# Substitutions in a minibinder against nitrate reductase

The target was nitrate reductase from Phyllobacteriaceae, possibly a single domain of it.

Target sequence: MPMNLFDNPLAPRRALPQKTRQIKGWVRELYDLSDDAVVAVSEIACRDEGCPDVETVIGIMRPGQKIVSLRVHKALGDVVREDLPLPAM

Starting binder: SDGDPADTRIFIFILRKAVEQMEKTGEPIVTFVEKGREYTIDFTPSNDTPAGRREFLRILKEAIRLQ

This is the structural model for those sequences.
């Protein structure tokens, strides 16, 4: 079984890899992240009352620091740059 | 908004799955199903070479341990 990305090139299910890369880029820019920071993006079921069915969670991992998580109350495919929370000053 | 514990727990669970798969396959793109929903997470590092992937994995493991 091939290990690299694709025995199945159709495999971008509904995770929207291009949108994920877009969101990661916006986060790195807005939070002025260095190259050793890791950004991960995921869509989860929303558990709050009055929340839509899904939401997007973004994790920011910097060496030696606790993980920062950001929450956008939109499906991953609907997230735009203006939705991202600004960093605290 | 940026510190909801439930979001952090789910995110850590996802990271653990991603690290496990990256160690087995070397692939930075991880797919799994949770509660009937499919997640795909792209951890591709800026330095996408074998050495860059190993360093990236080390950083992820340390971030998980610090939780």
């Amino acid at each position: 079984m091939p290990m690299n990305l694709f025995d199945n090139p159709l495999a971008p299910r509904r995770a929207l890899p291009q949108k994920t890369r877009q969101i990661k880029g916006w986060v790195r820019e807005l939070y002025d992240l260095s190259d050793d920071a890791v950004v991960a993006v995921s869509e989860i079921a929303c558990r709050d009352e009055g929340c839509p069915d899904v939401e997007t969670v973004i994790g920011i991992m910097r060496p030696g620091q606790k993980i920062v998580s950001l929450r956008v109350h939109k499906a991953l495919g609907d997230v735009v740059r203006e939705d991202l929370p600004l960093p605290a000053m | 908004s940026d510190g909801d514990p439930a979001d952090t727990r789910i995110f850590i669970f996802i990271l653990r799955k991603a690290v496990e798969q990256m160690e087995k396959t070397g692939e930075p793109i991880v797919t799994f199903v949770e509660k009937g929903r499919e997640y795909t997470i792209d951890f591709t590092p800026s330095n996408d070479t074998p050495a860059g992937r190993r360093e990236f994995l080390r950083i992820l493991k340390e971030a998980i341990r610090l939780q």

All structures and binding outcomes were predicted by computation, and none was measured.

## Round 1: S1W/D2T

S1W/D2T altered the N-terminal loop of the starting binder, which had no reliable pose from which to read contacts. The substitutions were predicted to be neutral with respect to affinity. W1 lay against target V68, S69 and L70, and T2 grazed target R71, but these contacts brought no evident advantage. The starting design remained the current lead.

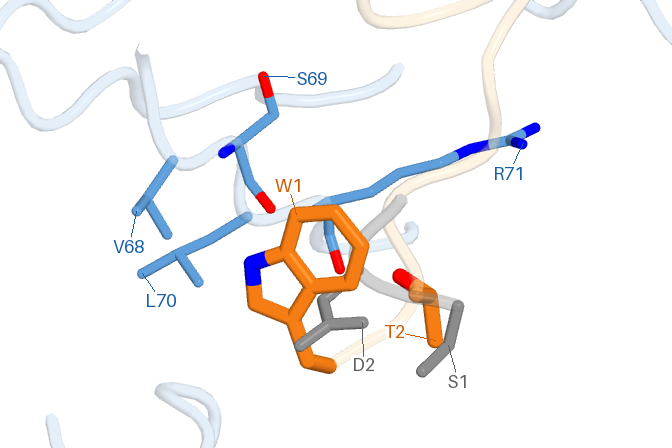
S1W/D2T near target V68, S69, L70 and R71, with the old binder laid onto the new pose, old side chains in gray, new ones in orange and target residues in blue. In every panel, a dashed line is a polar contact in that particular model; a bond that most other predictions lack is treated as absent in the text.

## Round 2: D7T/I12V

D7T/I12V changed helix 1, where the original contacts were likewise undefined. The mutations boosted predicted affinity, and the variant became the current lead. T7 rested on target V57, while V12 only brushed target I67. Removing a charge beside a nonpolar valine plausibly helped, although neither substitution was tested alone.

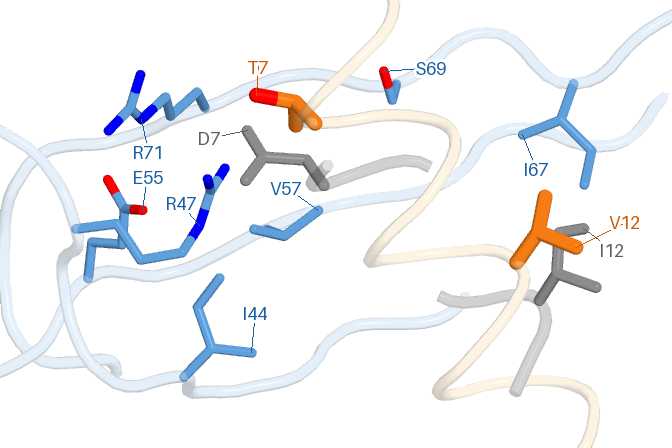
D7T/I12V with target V57, I67, S69 and R71.

## Round 3: G3D/L66T

G3D/L66T replaced a loop glycine that formed a backbone hydrogen bond with target S69 and a helix 2 leucine that touched target G64 and Q65. The pair was predicted to make a looser binder than the current lead and was dropped. The variant could not be placed reliably. Aspartate may have disfavored a backbone shape available to glycine, or threonine may have covered the target loop less well.

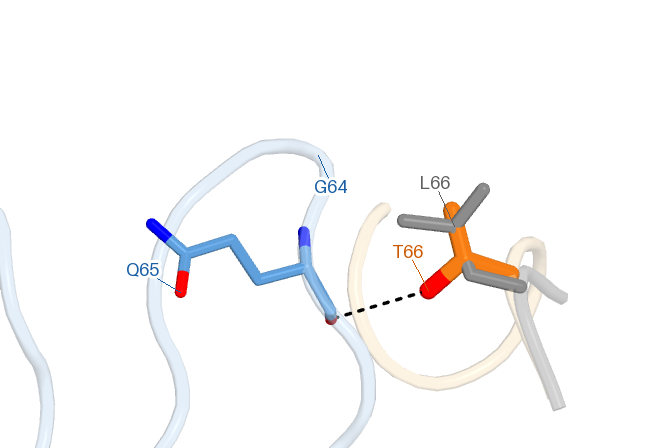
L66T beside target G64 and Q65.

## Round 4: T8L/Y39M

T8L/Y39M replaced a helix 1 threonine hydrogen-bonded to target S69 and a strand 2 tyrosine lying on target I44. The pair was computed to be neutral for binding and was not kept. L8 met target I67, M39 still covered target I44, and binder F11 reached target S42. The added packing may have offset the loss of hydrogen bonds from binder T8 and G3 to target S69.

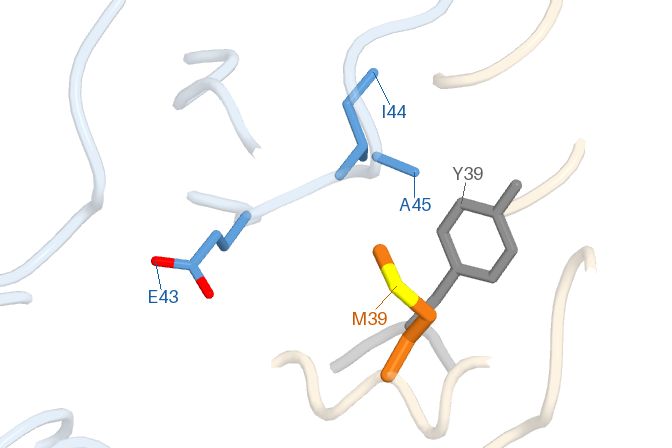
Y39M beside target E43, I44 and A45.

## Round 5: R37K/T44A

Before R37K/T44A, binder R37 in strand 2 contacted target A45, and loop residue T44 grazed target K24. The change was neutral for predicted binding, so the current lead stood. K37 made no lasting contact, and A44 still grazed target K24, suggesting that neither original side chain contributed much.

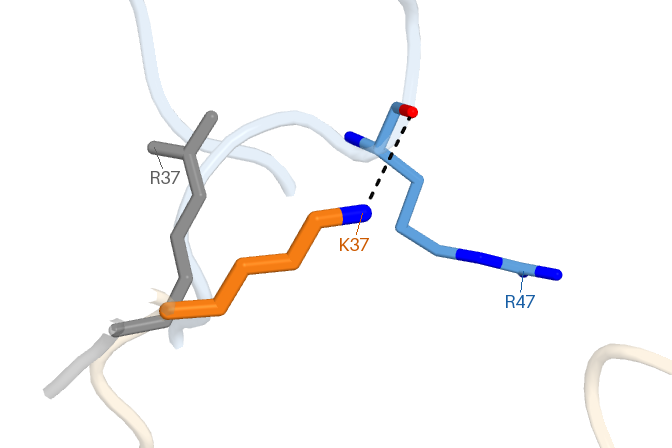
R37K near target R47, with the old binder laid onto the new pose.

## Round 6: T7D/I41V

T7D/I41V restored aspartate where binder T7 met target V57 and shortened a strand 2 residue resting on target S42. The substitutions reduced predicted affinity and were discarded. No dependable pose remained. Together with round 2, this suggested that position 7 tolerated a carboxylate poorly, perhaps because of the cost of stripping its water, though I41V may also have contributed.

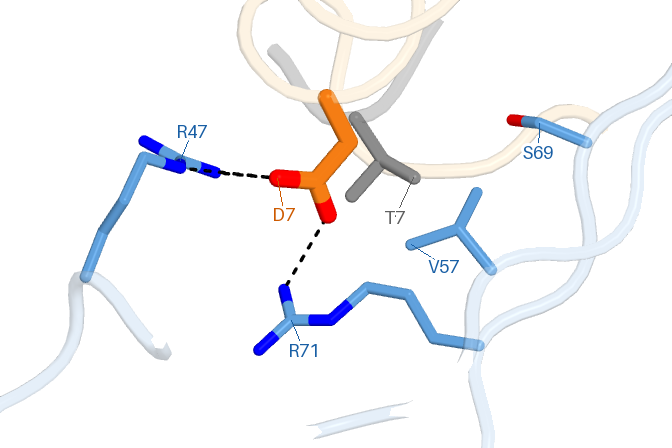
T7D with target R47, V57, S69 and R71.

## Round 7: T7W/T44D

T7W/T44D enlarged the residue against target V57 and put a charge on the one grazing target K24. The mutations spared modelled affinity but were not retained. W7 spread over target E55, V57 and R71, while D44 skimmed target K24 and V39. The pose shifted: binder G36 and E38 gained backbone hydrogen bonds to target R47 and A45, and binder G3 lost its bond to target S69. Position 7 thus appeared to accept bulk more readily than negative charge.

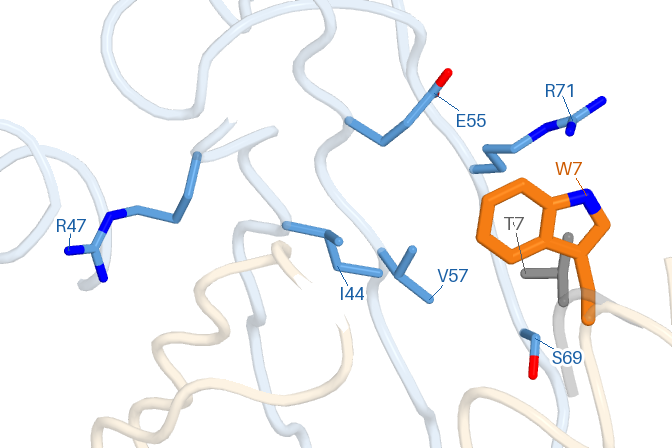
T7W among target E55, V57, S69 and R71.

## Round 8: D2P/L60A

D2P/L60A replaced a loop aspartate lightly touching target Y31, V68 and S69 and a helix 2 leucine seated on target V38 and M61. The result was predicted to be a far tighter binder and became the current lead.

P2 nestled against target L70 and P85, whereas A60 scarcely reached target M61. Binder T7 moved from target V57 to S69 and R71, and binder T8 gained a backbone hydrogen bond to target S69. Proline may have stiffened the loop while offering a nonpolar ring to a nonpolar patch, and alanine may have let the helices settle differently. Their contributions could not be separated.

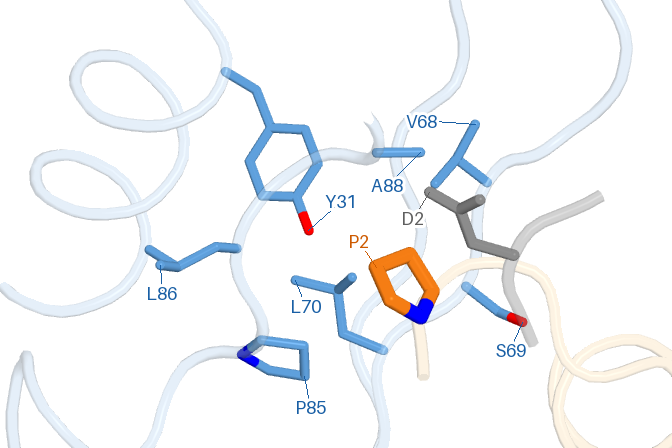
D2P with target Y31, V68, S69, L70 and P85.

## Round 9: I29Q/R37Q

I29Q/R37Q replaced a strand 1 residue touching target A15 and a strand 2 residue now against target I44 and C46. The pair was neutral for computed binding and was set aside. Q29 had no stable contact, while Q37 stayed on target I44. The contacts with target A15 and C46 therefore seemed dispensable.

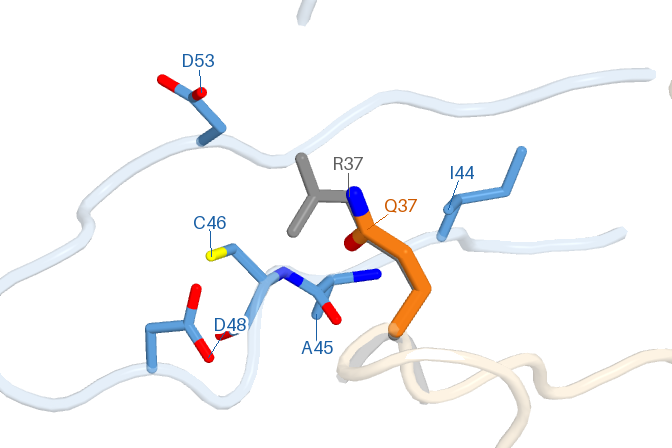
R37Q near target I44, A45 and C46.

## Round 10: L15V/Y39K

L15V/Y39K shortened a helix 1 residue against target M61 and replaced the tyrosine on target I44. The change hurt predicted binding severely and was rejected. In a shifted pose, V15 still met target M61, but K39 hydrogen-bonded to the backbone of target E43, and binder P2 left target L70 and P85. Since methionine had been tolerated at position 39, losing nonpolar cover over target I44 was a plausible cause, although L15V could share the blame.

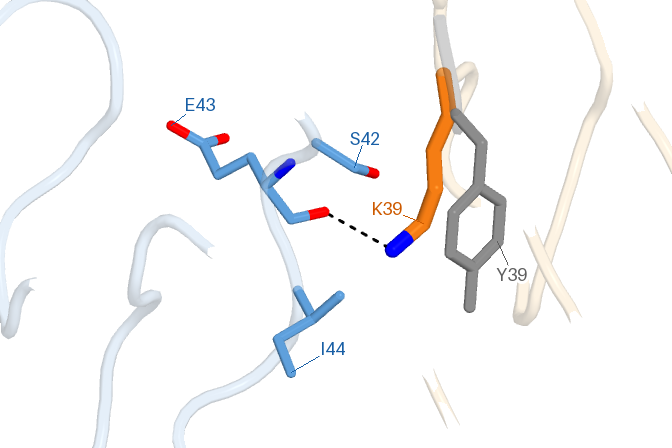
Y39K beside target S42, E43 and I44, with the old binder laid onto the new pose.

## Round 11: F43V/L66K

F43V/L66K altered a loop phenylalanine on target A40 and the leucine on target G64 and Q65. The substitutions left predicted affinity about the same and were not carried forward. V43 only brushed target K24 and A40, K66 grazed target G64, and binder I59 lost contact with target M61. The thinner contacts did not explain the tie, but the tolerance at position 66 pointed toward G3D as the likelier liability in round 3.

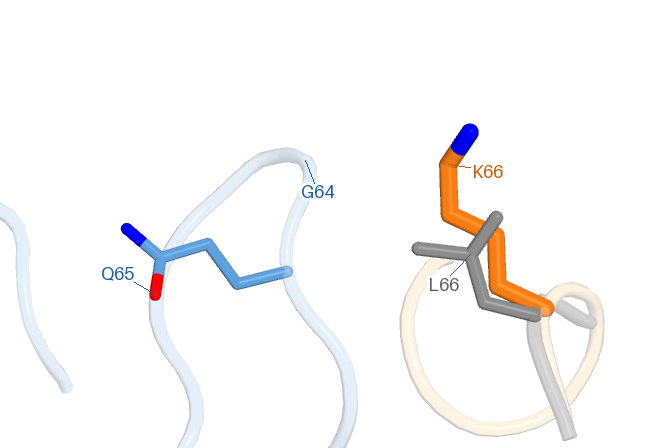
L66K beside target G64 and Q65.

## Round 12: E38V/I59V

E38V/I59V affected strand 2 and helix 2. Binder E38 had touched target P12 and R47, hydrogen-bonded to the backbone of target R13, and paired backbones with target A45. Binder I59 had covered target V38, M61 and P63. The mutations spared computed affinity, leaving the current lead in place. V38 kept the backbone pairing and target R47, and V59 kept target V38 and M61. At position 38, the backbone probably mattered more than the charge.

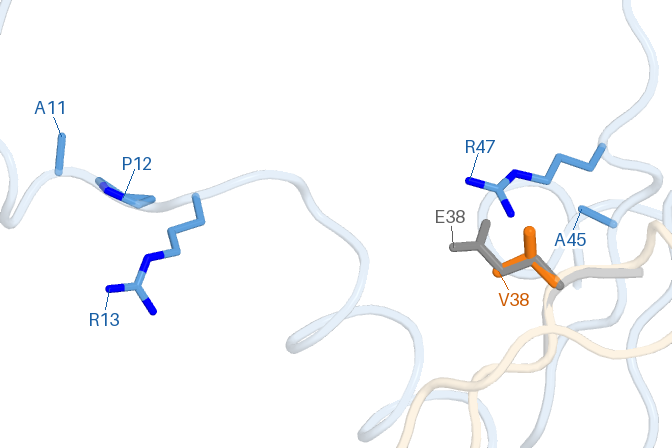
E38V with target P12, R13, A45 and R47.

## Round 13: V33E/Q67L

V33E/Q67L replaced a strand 1 valine grazing target R47 and the terminal glutamine resting on target I67. The variant was predicted to be neither tighter nor looser than the current lead and was not adopted. E33 and L67 made only glancing contact with the same partners, so neither the potential salt bridge nor closer hydrophobic packing appeared to form.

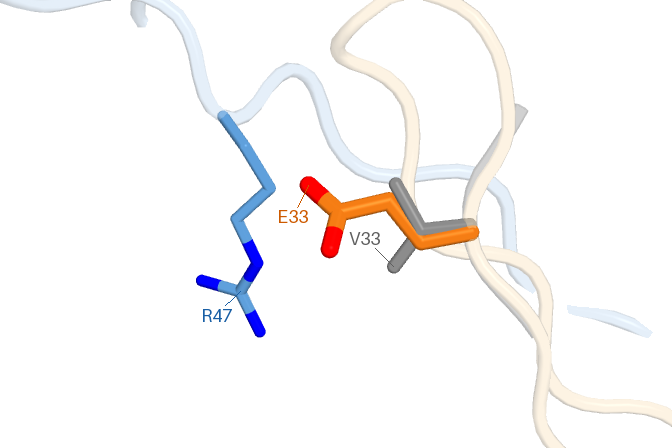
V33E near target R47.

## Round 14: D42W/A63W

D42W/A63W put tryptophans into strand 2 and helix 2. Binder D42 had touched target T20, paired backbones with target V41, and held target K24 through a salt bridge and a backbone hydrogen bond. Binder A63 had sat against target M61 and I67. The pair was strongly unfavorable for predicted binding and was dropped.

W42 instead met target R14 and paired with target E43, while W63 kept its neighbors and bonded to the backbone of target Q65. The pose shifted, breaking hydrogen bonds from binder T8 to target S69 and from binder G36 to target R47. Bulk at either site, along with the lost salt bridge, may have pushed the strand out of register.

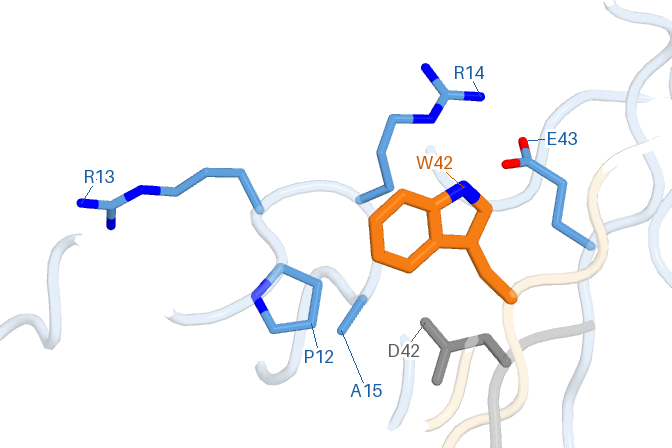
D42W near target R13, R14 and E43, with the old binder laid onto the new pose.

## Round 15: V33E/F56G

V33E/F56G changed the valine grazing target R47 and removed a helix 2 phenylalanine lying on target V38. The change helped predicted binding, and the variant became the current lead. E33 had no persistent contact and G56 hardly reached target V38, but binder S46 gained a hydrogen bond to target R28. Because V33E had been part of a neutral pair in round 13, F56G was the likelier contributor, though it was not isolated. Removing the ring may have let the binder's S46 loop approach the target.

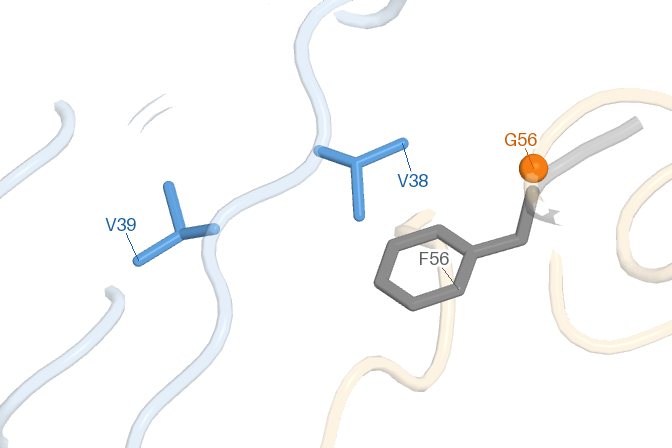
F56G beside target V38 and V39.

## Round 16: T40Y/D42Y

T40Y/D42Y altered strand 2, where binder T40 touched target R14 and paired with target E43, and binder D42 engaged target T20, K24 and V41. The substitutions reduced modelled affinity and were not kept. Both backbone pairings survived, with Y40 against target R13 and Y42 against target T20 and L76. The bonds from position 42 to target K24 disappeared, however, and aromatic packing apparently did not compensate.

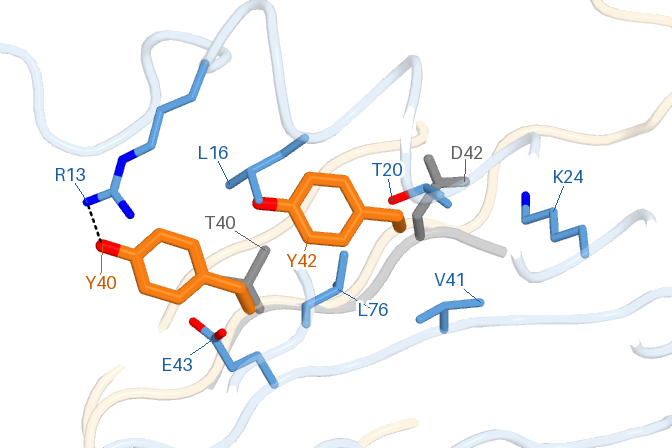
T40Y/D42Y with target R13, T20, K24, V41, E43 and L76.

## Round 17: F11Y/E38W

F11Y/E38W added a hydroxyl to a helix 1 ring surrounded by target A40, V57, I58, G59, M61 and I67. It also replaced a glutamate that paired with target A45 and now formed a salt bridge with target R47. The mutations severely compromised predicted affinity and were rejected.

Y11 hydrogen-bonded to the backbone of target A40 but lost target M61, and binder I41 lost target S42. W38 kept the backbone pairing and touched target L10, A11 and R47. As valine had been tolerated at position 38, a hydroxyl crowding the largely nonpolar pocket was the likelier cause, though tryptophan's bulk or the lost salt bridge could also have mattered.

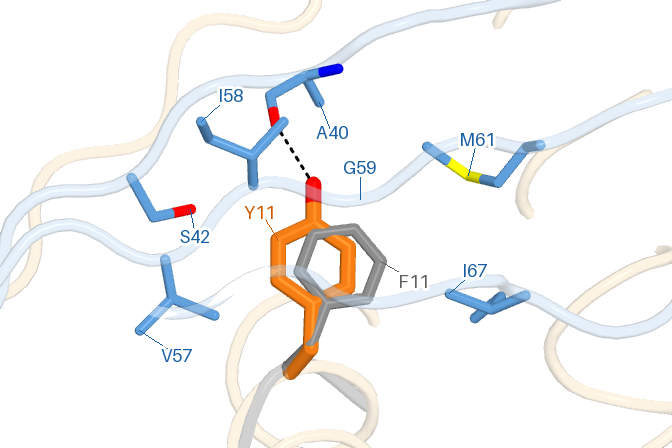
F11Y among target A40, S42, V57, I58, G59, M61 and I67.

## Round 18: G36Q/D42L

G36Q/D42L replaced a loop glycine backbone-bonded to target R47 and the aspartate engaging target T20, K24 and V41. The pair was expected to make a looser binder than the current lead and was discarded. Q36 kept its bond and added contact with target D48, while L42 preserved all of the aspartate's contacts except the salt bridge. This suggested that the charge mattered, consistent with rounds 14 and 16, although position 42 was never changed alone.

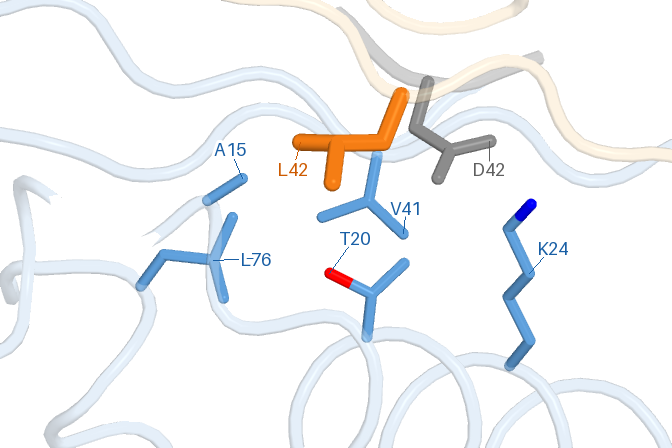
D42L with target T20, K24 and V41.

## The best design and what the target favors

The best design came from round 15 and carried D2P/D7T/I12V/V33E/F56G/L60A. It was predicted to bind far better than the start, with a confidently modelled interface.

Final binder: SPGDPATTRIFVFILRKAVEQMEKTGEPIVTFEEKGREYTIDFTPSNDTPAGRREGLRIAKEAIRLQ

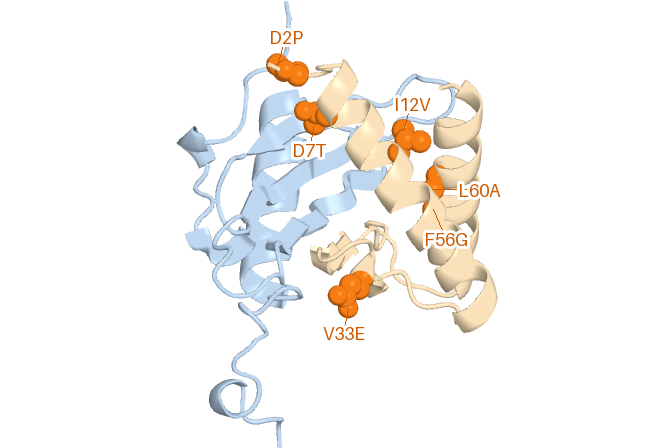
The final complex, with the target in pale blue, the binder in pale orange and side chains that differ from the start as orange spheres.

The predictions favored a binder that paired with the target's strand, joining the backbones of binder G36, E38, T40 and D42 to target R47, A45, E43 and V41, respectively. Along this edge they favored aspartate at binder position 42, opposite target K24, and tyrosine or methionine at 39, over target I44. Beside it, binder F11 occupied the nonpolar surface around target V57, M61 and I67, with binder L15, I59 and A63 also closing around target M61.

Near the binder's N terminus, the favored combination was proline at 2 against target L70 and P85, glycine at 3 and threonine at 8 bonding to target S69, and an uncharged residue at 7. Small residues at binder positions 56 and 60 accompanied gains, while 29, 37, 43, 44 and 67 tolerated the replacements tried.

Because substitutions came in pairs, individual liabilities remained inferences. The predictions argued against aspartate at binder positions 3 and 7, tyrosine at 11, lysine at 39, loss of the carboxylate at 42 and, less certainly, bulk at 63.